# Nanobody design against an ABC-type transport auxiliary lipoprotein

The target was a bacterial protein containing an ABC-type transport auxiliary lipoprotein component domain. The site combined two loop regions with neighboring helices, presenting both nonpolar and charged side chains.

Target sequence: MKNRARFGNISWAFLLTVFFVAACSTTSPVAYYTLNTLPEMQQEIPAAVMDDTLAIGVGPVEFPKFLDRPQIVTRKSQNQIQVSEFHRWAGSFPGDFSRVLAKNISILLPTDRVAVYPWGEQFSPTYRIKLNVEQFDGRLGERVVLEVTWMVTDQEGTNKLLVRKSLIEEPVSEKNYEALVVAESNALATLSRTIVEEIRRLGK

Starting nanobody (VHH): EVQLVESGGGLVQAGGSLRLSCVASGIDYDLYYMAWYRQPPGNERDWVATILGDKQYYADSVKGRFTVSRDNAKNTLYLQMNSLEPEDTATYYCWDLLYLIWGQGTLVTVSS

Predicted starting complex, target first:
Amino acid sequence: MKNRARFGNISWAFLLTVFFVAACSTTSPVAYYTLNTLPEMQQEIPAAVMDDTLAIGVGPVEFPKFLDRPQIVTRKSQNQIQVSEFHRWAGSFPGDFSRVLAKNISILLPTDRVAVYPWGEQFSPTYRIKLNVEQFDGRLGERVVLEVTWMVTDQEGTNKLLVRKSLIEEPVSEKNYEALVVAESNALATLSRTIVEEIRRLGK
Amino acid sequence: EVQLVESGGGLVQAGGSLRLSCVASGIDYDLYYMAWYRQPPGNERDWVATILGDKQYYADSVKGRFTVSRDNAKNTLYLQMNSLEPEDTATYYCWDLLYLIWGQGTLVTVSS
């Protein structure tokens, strides 16, 4: 009988302490991320310079299934990945890739006629860009790797104008997900420049 | 790592001429879209001229007096400025669309 009374008092005080600690502790909220576009010009491109004849269709973009998920994926080793419960893409990672790639291309070419697949029948691309992403992940505080095979076709999508493979590495400046997403955005910027250079060569 | 370095600025009397140069370094690429801008003292940057592939474009204030050209073998953009006026006094900047970068600028002063 003594042990039950003392156990009851200790148990009640322990339960209050646990409840108070749980009420004061916070779980980290889930952080949601988007890829960044290239900065827009502070100075507008003069209207006289805009190329009305150039229209770019971006996509489709194919991703490895393990990257096509809400959680941000990091690499632990050559054969092992880590999937984050608390760091997520705000939307579709393949969709965000396509959106940012299209925006970057519109910034780097003097045209605002850039659309993401699928586009409507009213949009008639001069060039179509098809992409197969083979790797787009990295390690916190180390680097990101973007490996992609991409192709430019004519308006109908039937004539291959060029096929390229790009392997791009970007440093991750800090051991956190913000720095990882910045590095992934930088890798995508480098890819965007590479694609634009080739499109410019086609238009010569 | 990619850098643009302007040169050729200086003091010149009205009616005179200058040739500005912009050397691109840090990468070997075709200078497809390059532009000249200028910033008069105490004012915003204004567009001057653009080279886009084989085409040249000019602001109305400089048409007929300025000529933009490039030499891809030297990674160099040029601005030939003739019939200079005091209103052309500014710091002149080159700009590259592919890397979205500015040079440091070169000062042009046109005295009356």

Numbering runs sequentially along each chain, not by an antibody scheme. All structures and effects on binding came from computation, not experiment. Each candidate was built on, and compared with, the best design so far, called the incumbent.

## 1. Y32W

Introducing Y32W left predicted affinity about the same, and the starting design stayed. In CDR1, the larger ring kept tyrosine's contact with target R200 and reached P110. However, binder D30 lost its salt bridge to target K204 and binder W95 left target M41, perhaps offsetting the gain.

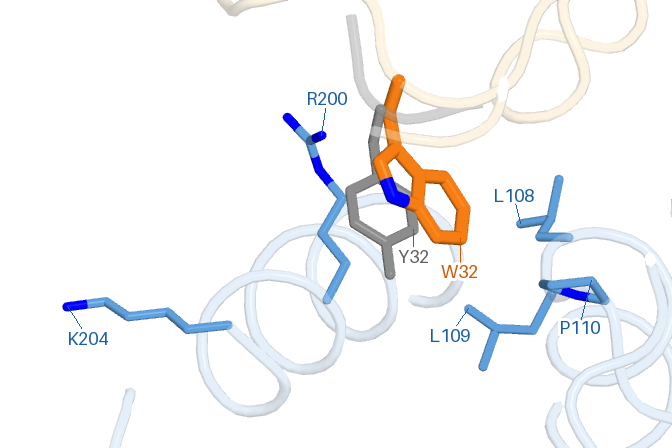
Y32W near target P110 and R200, with the old side chain gray, the new one orange and target residues blue. Here and below, any dashes link polar atoms that lie close in one sampled model; the description keeps to bonds found in a majority of the models.

## 2. L98F

Against the incumbent, L98F was predicted to be far worse and was dropped. This CDR3 leucine had rested against target R193, V196, E197 and R200, its backbone hydrogen-bonded to R193. Phenylalanine yielded no reliable pose, leaving the cause unclear.

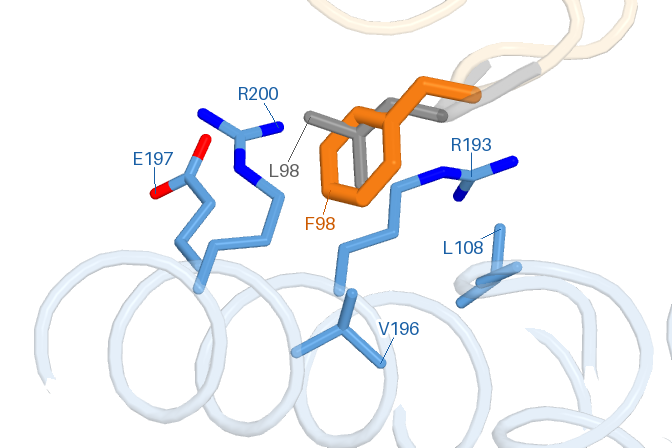
L98F with target L108, R193, V196, E197 and R200.

## 3. Y32W+L97N

With Y32W+L97N, the complex was predicted to form more readily, making this the incumbent. Binder W32 lay against target L109 and R200. In CDR3, asparagine replaced leucine's nonpolar contact with target L108 by hydrogen bonds to the backbone of I107 and L108. Since Y32W alone had been neutral, the amide's pairing with backbone probably made the difference, though L97N was never tested without W32.

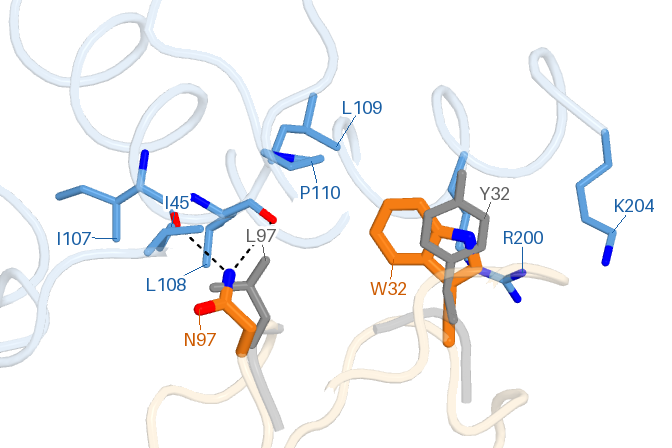
Y32W+L97N near target I107, L108, L109 and R200.

## 4. Y29D+D54S

Y29D+D54S was roughly neutral for predicted binding and was not kept. In CDR1, tyrosine had only grazed target R200, and aspartate only grazed E197 and R200. CDR2 position 54 made no lasting contact either way, so little was at stake.

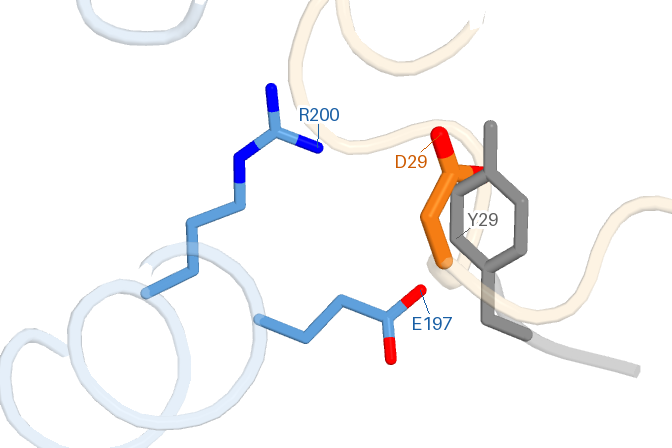
Y29D beside target E197 and R200.

## 5. L100V

Next came L100V, which severely hurt predicted binding and was rejected. The CDR3 leucine had fitted among target L38, P39, I107 and L108. Valine gave no dependable pose; its shorter, beta-branched side chain may have been unable to fill that hydrophobic patch.

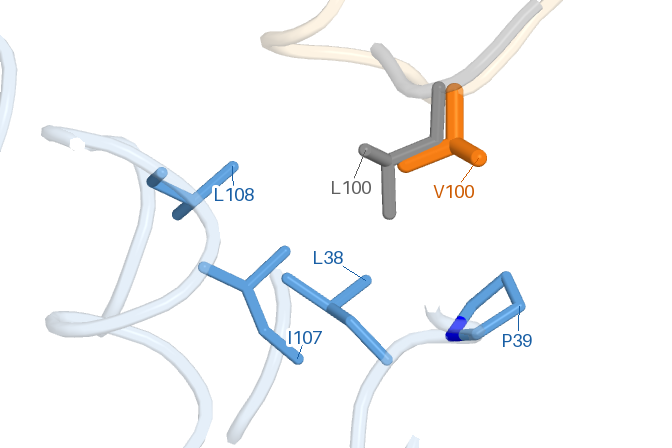
L100V among target L38, P39, I107 and L108.

## 6. L98M+L100I

Introducing L98M+L100I lowered predicted affinity, so the incumbent stood. Binder M98 preserved the backbone bond to target R193 and exchanged contact with E197 for L108. Binder I100 held only target P39, losing L38, I107 and L108. That suggested leucine's shape mattered, although the substitutions were not separated.

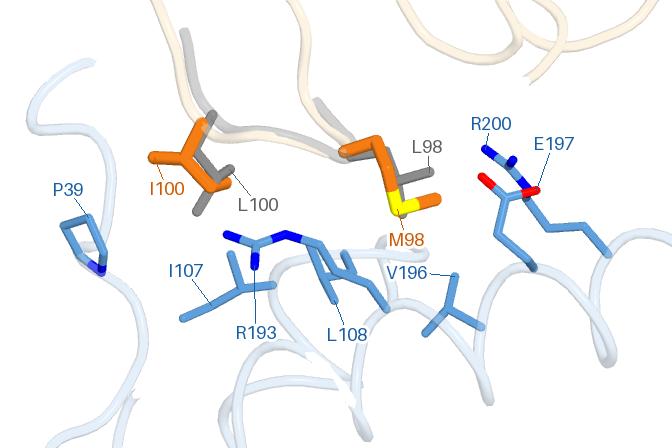
L98M+L100I near target P39, I107, L108 and R193.

## 7. Y29R+L98F

Y29R+L98F was predicted to outperform the incumbent and replaced it. Where tyrosine had made little contact, binder R29 formed a salt bridge with target E197. Binder F98 kept its packing and backbone bond with target R193 but left E197. The pair shared the credit, and L98F, so damaging in the starting design, evidently depended on its surroundings.

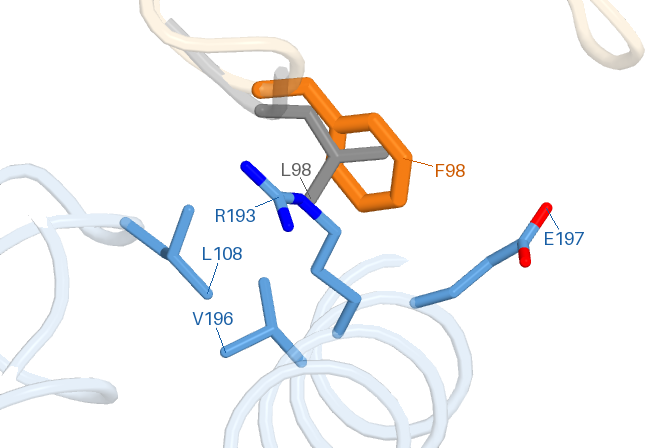
L98F with target L108, R193, V196 and E197.

## 8. Y33L+F98L

With Y33L+F98L, the complex was expected to form less readily, and neither was retained. The CDR1 tyrosine had lain against target V49 and P110, which the smaller leucine merely brushed. Binder L98 regained target E197, but framework Y37 and W102 lost target M41. Either substitution could have contributed.

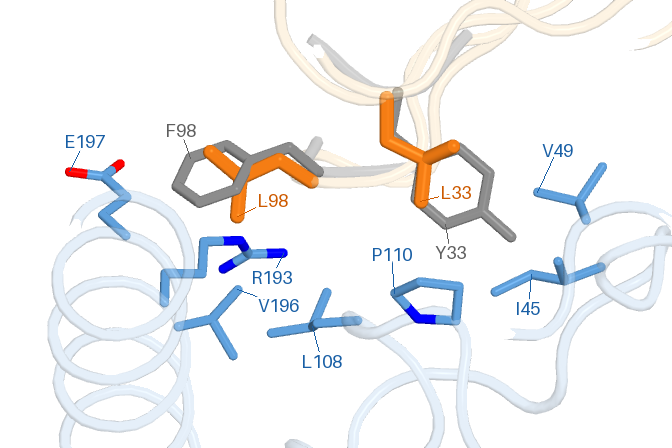
Y33L+F98L near target V49, P110, R193 and E197.

## 9. L52M+W95L

L52M+W95L was highly unfavorable for predicted binding and was discarded. CDR2 residue 52 still touched target P110, and CDR3 residue 95 still touched target M41. Around them, binder W32, Y33 and Y37 lost target L109, V49 and M41, respectively. Removing tryptophan's bulk may have unsettled the binding face, but the contacts did not explain so large a drop.

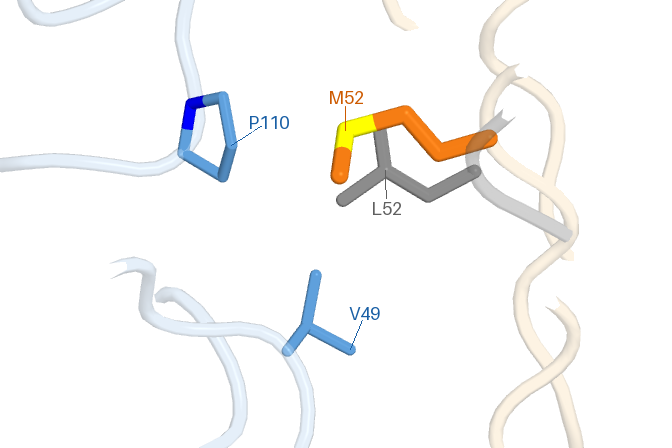
L52M beside target V49 and P110.

## 10. F98E

The next substitution, F98E, greatly weakened modelled binding and was rejected. Glutamate kept the backbone bond to target R193 and gained a salt bridge to R200, but lost the packing against R193. The new ion pair probably could not compensate for lost nonpolar contact and the cost of desolvating a carboxylate.

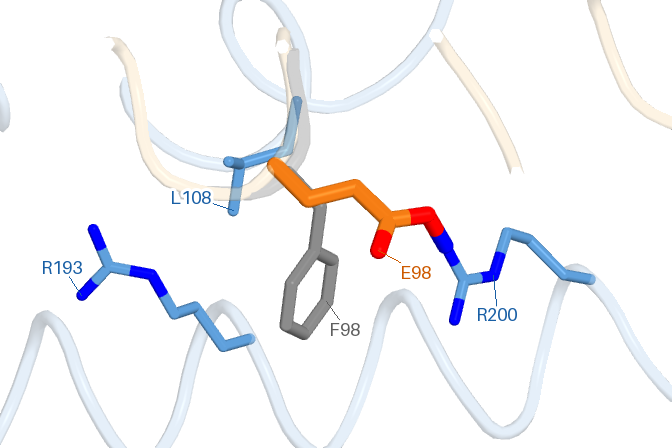
F98E with target L108, R193 and R200.

## 11. R29D+T50G

Introducing R29D+T50G reduced predicted affinity, leaving the incumbent in place. Binder D29 replaced the salt bridge to target E197 with a nearby like charge. In CDR2, glycine gave up threonine's contact with target V49, while binder Y33 and L52 lost target P110. Repulsion and missing bulk were both plausible, though D29 had been tolerated in candidate 4.

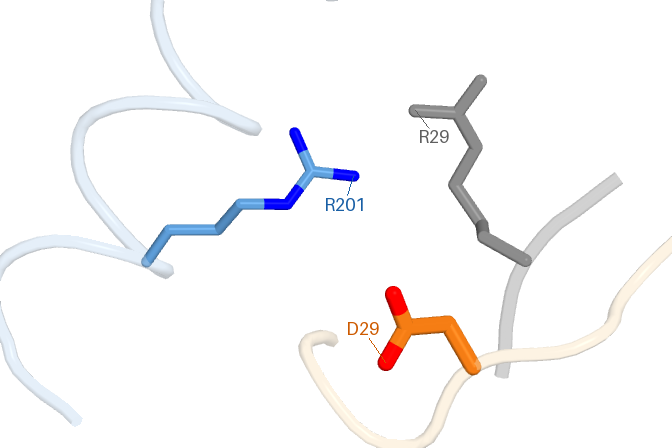
R29D near target R201, with the old binder superposed on the new pose.

## 12. Y57N+F98I

Relative to the incumbent, Y57N+F98I was computed to be worse and was dropped. CDR2 residue 57 still met target A48 and V49, and binder I98 retained both interactions with target R193. Binder W32 shifted from target L109 toward V196 and E197. Two aromatic surfaces were gone, but the contacts offered no clear cause.

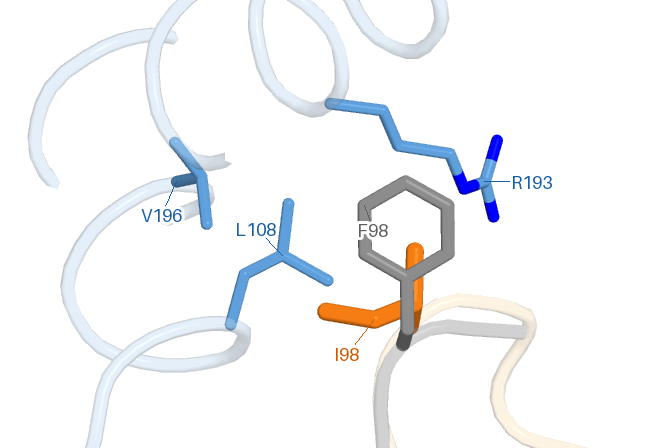
F98I with target L108, R193 and V196.

## 13. D30S+T50L

With D30S+T50L, complex formation was predicted to be less favorable, so the incumbent remained. CDR1 position 30 only skimmed target R200 before and after. Binder L50, like threonine, reached only target V49, while binder Y33 lost that contact. Leucine may have crowded its neighbor without gaining a new partner.

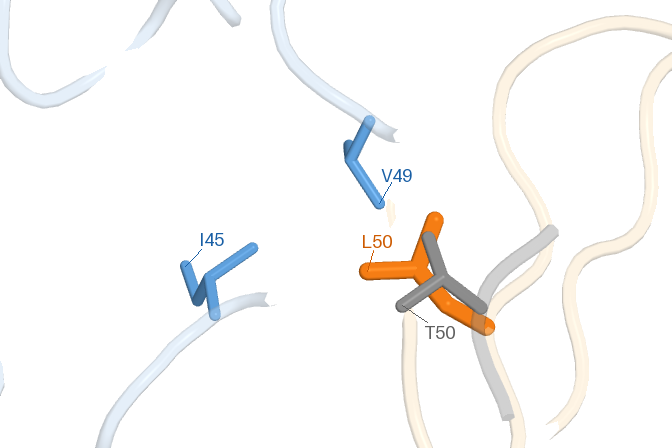
T50L beside target I45 and V49.

## 14. R29S+L100W

R29S+L100W was strongly unfavorable for predicted binding and was set aside. No trustworthy pose emerged. Serine could not reproduce the salt bridge to target E197, and tryptophan may have been too large for leucine's place among target L38, P39, I107 and L108.

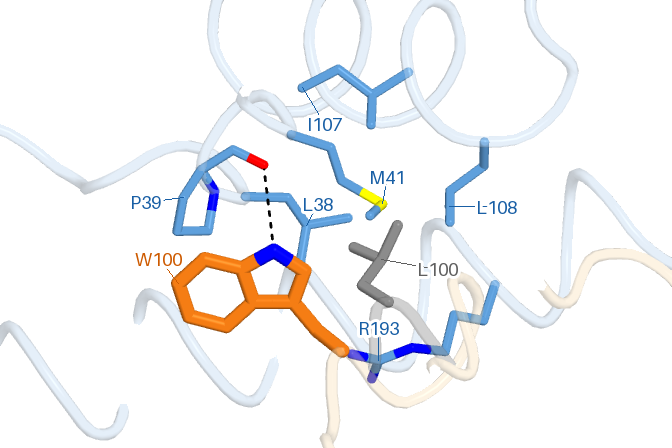
L100W among target L38, P39, M41, I107, L108 and R193.

## 15. T50F

Then came T50F, which helped predicted binding and became the incumbent. Threonine had touched only target V49, whereas the ring spanned I45, P46 and V49, probably covering this hydrophobic stretch more fully. Binder Y37 also gained a hydrogen bond to the backbone of target E44, and binder F98 reached target V196.

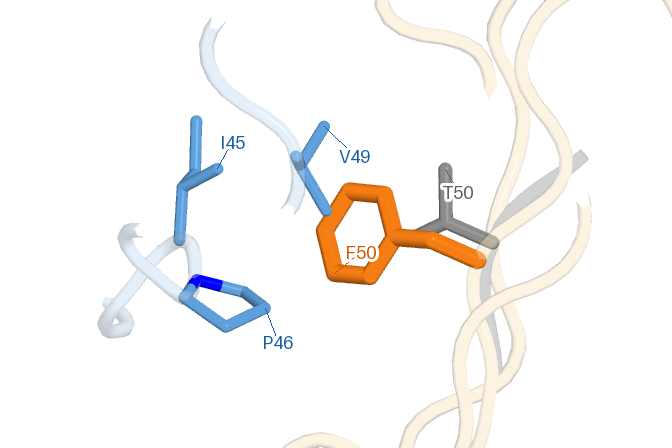
T50F with target I45, P46 and V49.

## 16. R29S+Y57F

Introducing R29S+Y57F kept predicted affinity about level, and the incumbent stayed. Binder R29 by now only grazed target R193 and E197, so serine had little to lose. Binder F57 met target A48 and V49 as tyrosine had, suggesting the hydroxyl was dispensable.

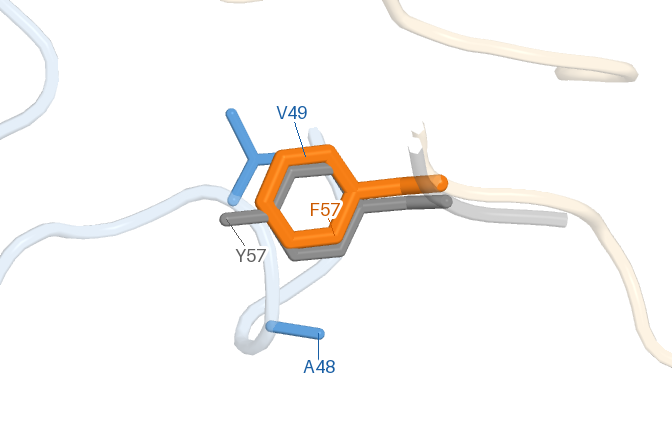
Y57F beside target A48 and V49.

## 17. F98L

Compared with the incumbent, F98L was predicted to be worse and was not kept. Leucine preserved the backbone bond to target R193 and the packing against R193 and V196, and even added E197. Contacts alone therefore did not explain the loss, but this single substitution showed that phenylalanine was preferred in this background.

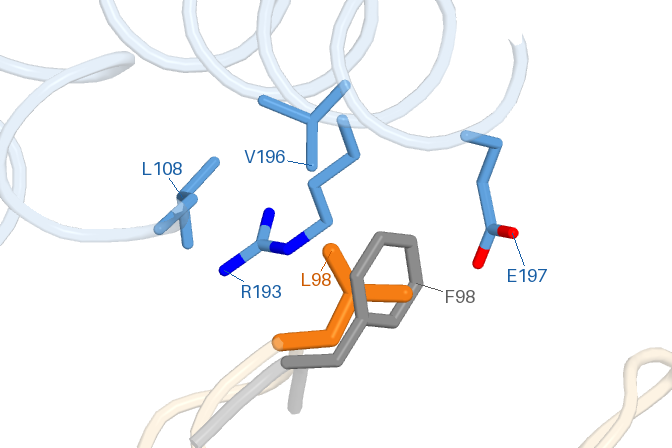
F98L with target L108, R193, V196 and E197.

## What the predictions favored

The best design was candidate 15, carrying Y29R+Y32W+T50F+L97N+L98F. Its interface was confidently modelled, and its predicted binding was far better than the starting design's.

Final sequence: EVQLVESGGGLVQAGGSLRLSCVASGIDRDLWYMAWYRQPPGNERDWVAFILGDKQYYADSVKGRFTVSRDNAKNTLYLQMNSLEPEDTATYYCWDNFYLIWGQGTLVTVSS

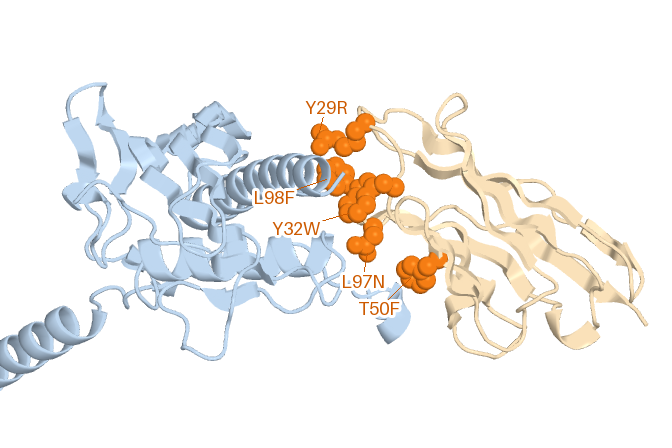
The final complex, with the target pale blue, the binder pale orange and side chains that differ from the start as orange spheres.

The predictions favored broad nonpolar coverage supported by backbone hydrogen bonds. Binder F50 covered target I45, P46 and V49, flanked by binder rings at 33, 47 and 57. Binder W32 and L52 met target L109 and P110, respectively, while binder Y37, W95 and W102 gathered around target M41.

In CDR3, the preferred residues were asparagine at 97 for the backbone of target I107, phenylalanine at 98 against target R193 and V196, and leucine at 100 among target L38, P39, I107 and L108. The preference for F98 appeared only alongside other substitutions. Binder positions 29 and 54 ended up outside the main interface.

The predictions argued against replacing binder L100 or putting glutamate at 98, even for a salt bridge. Less certainly, because the evidence came from paired substitutions, they also disfavored glycine or leucine at 50 and giving up the binder's aromatic rings at 33, 57 and 95.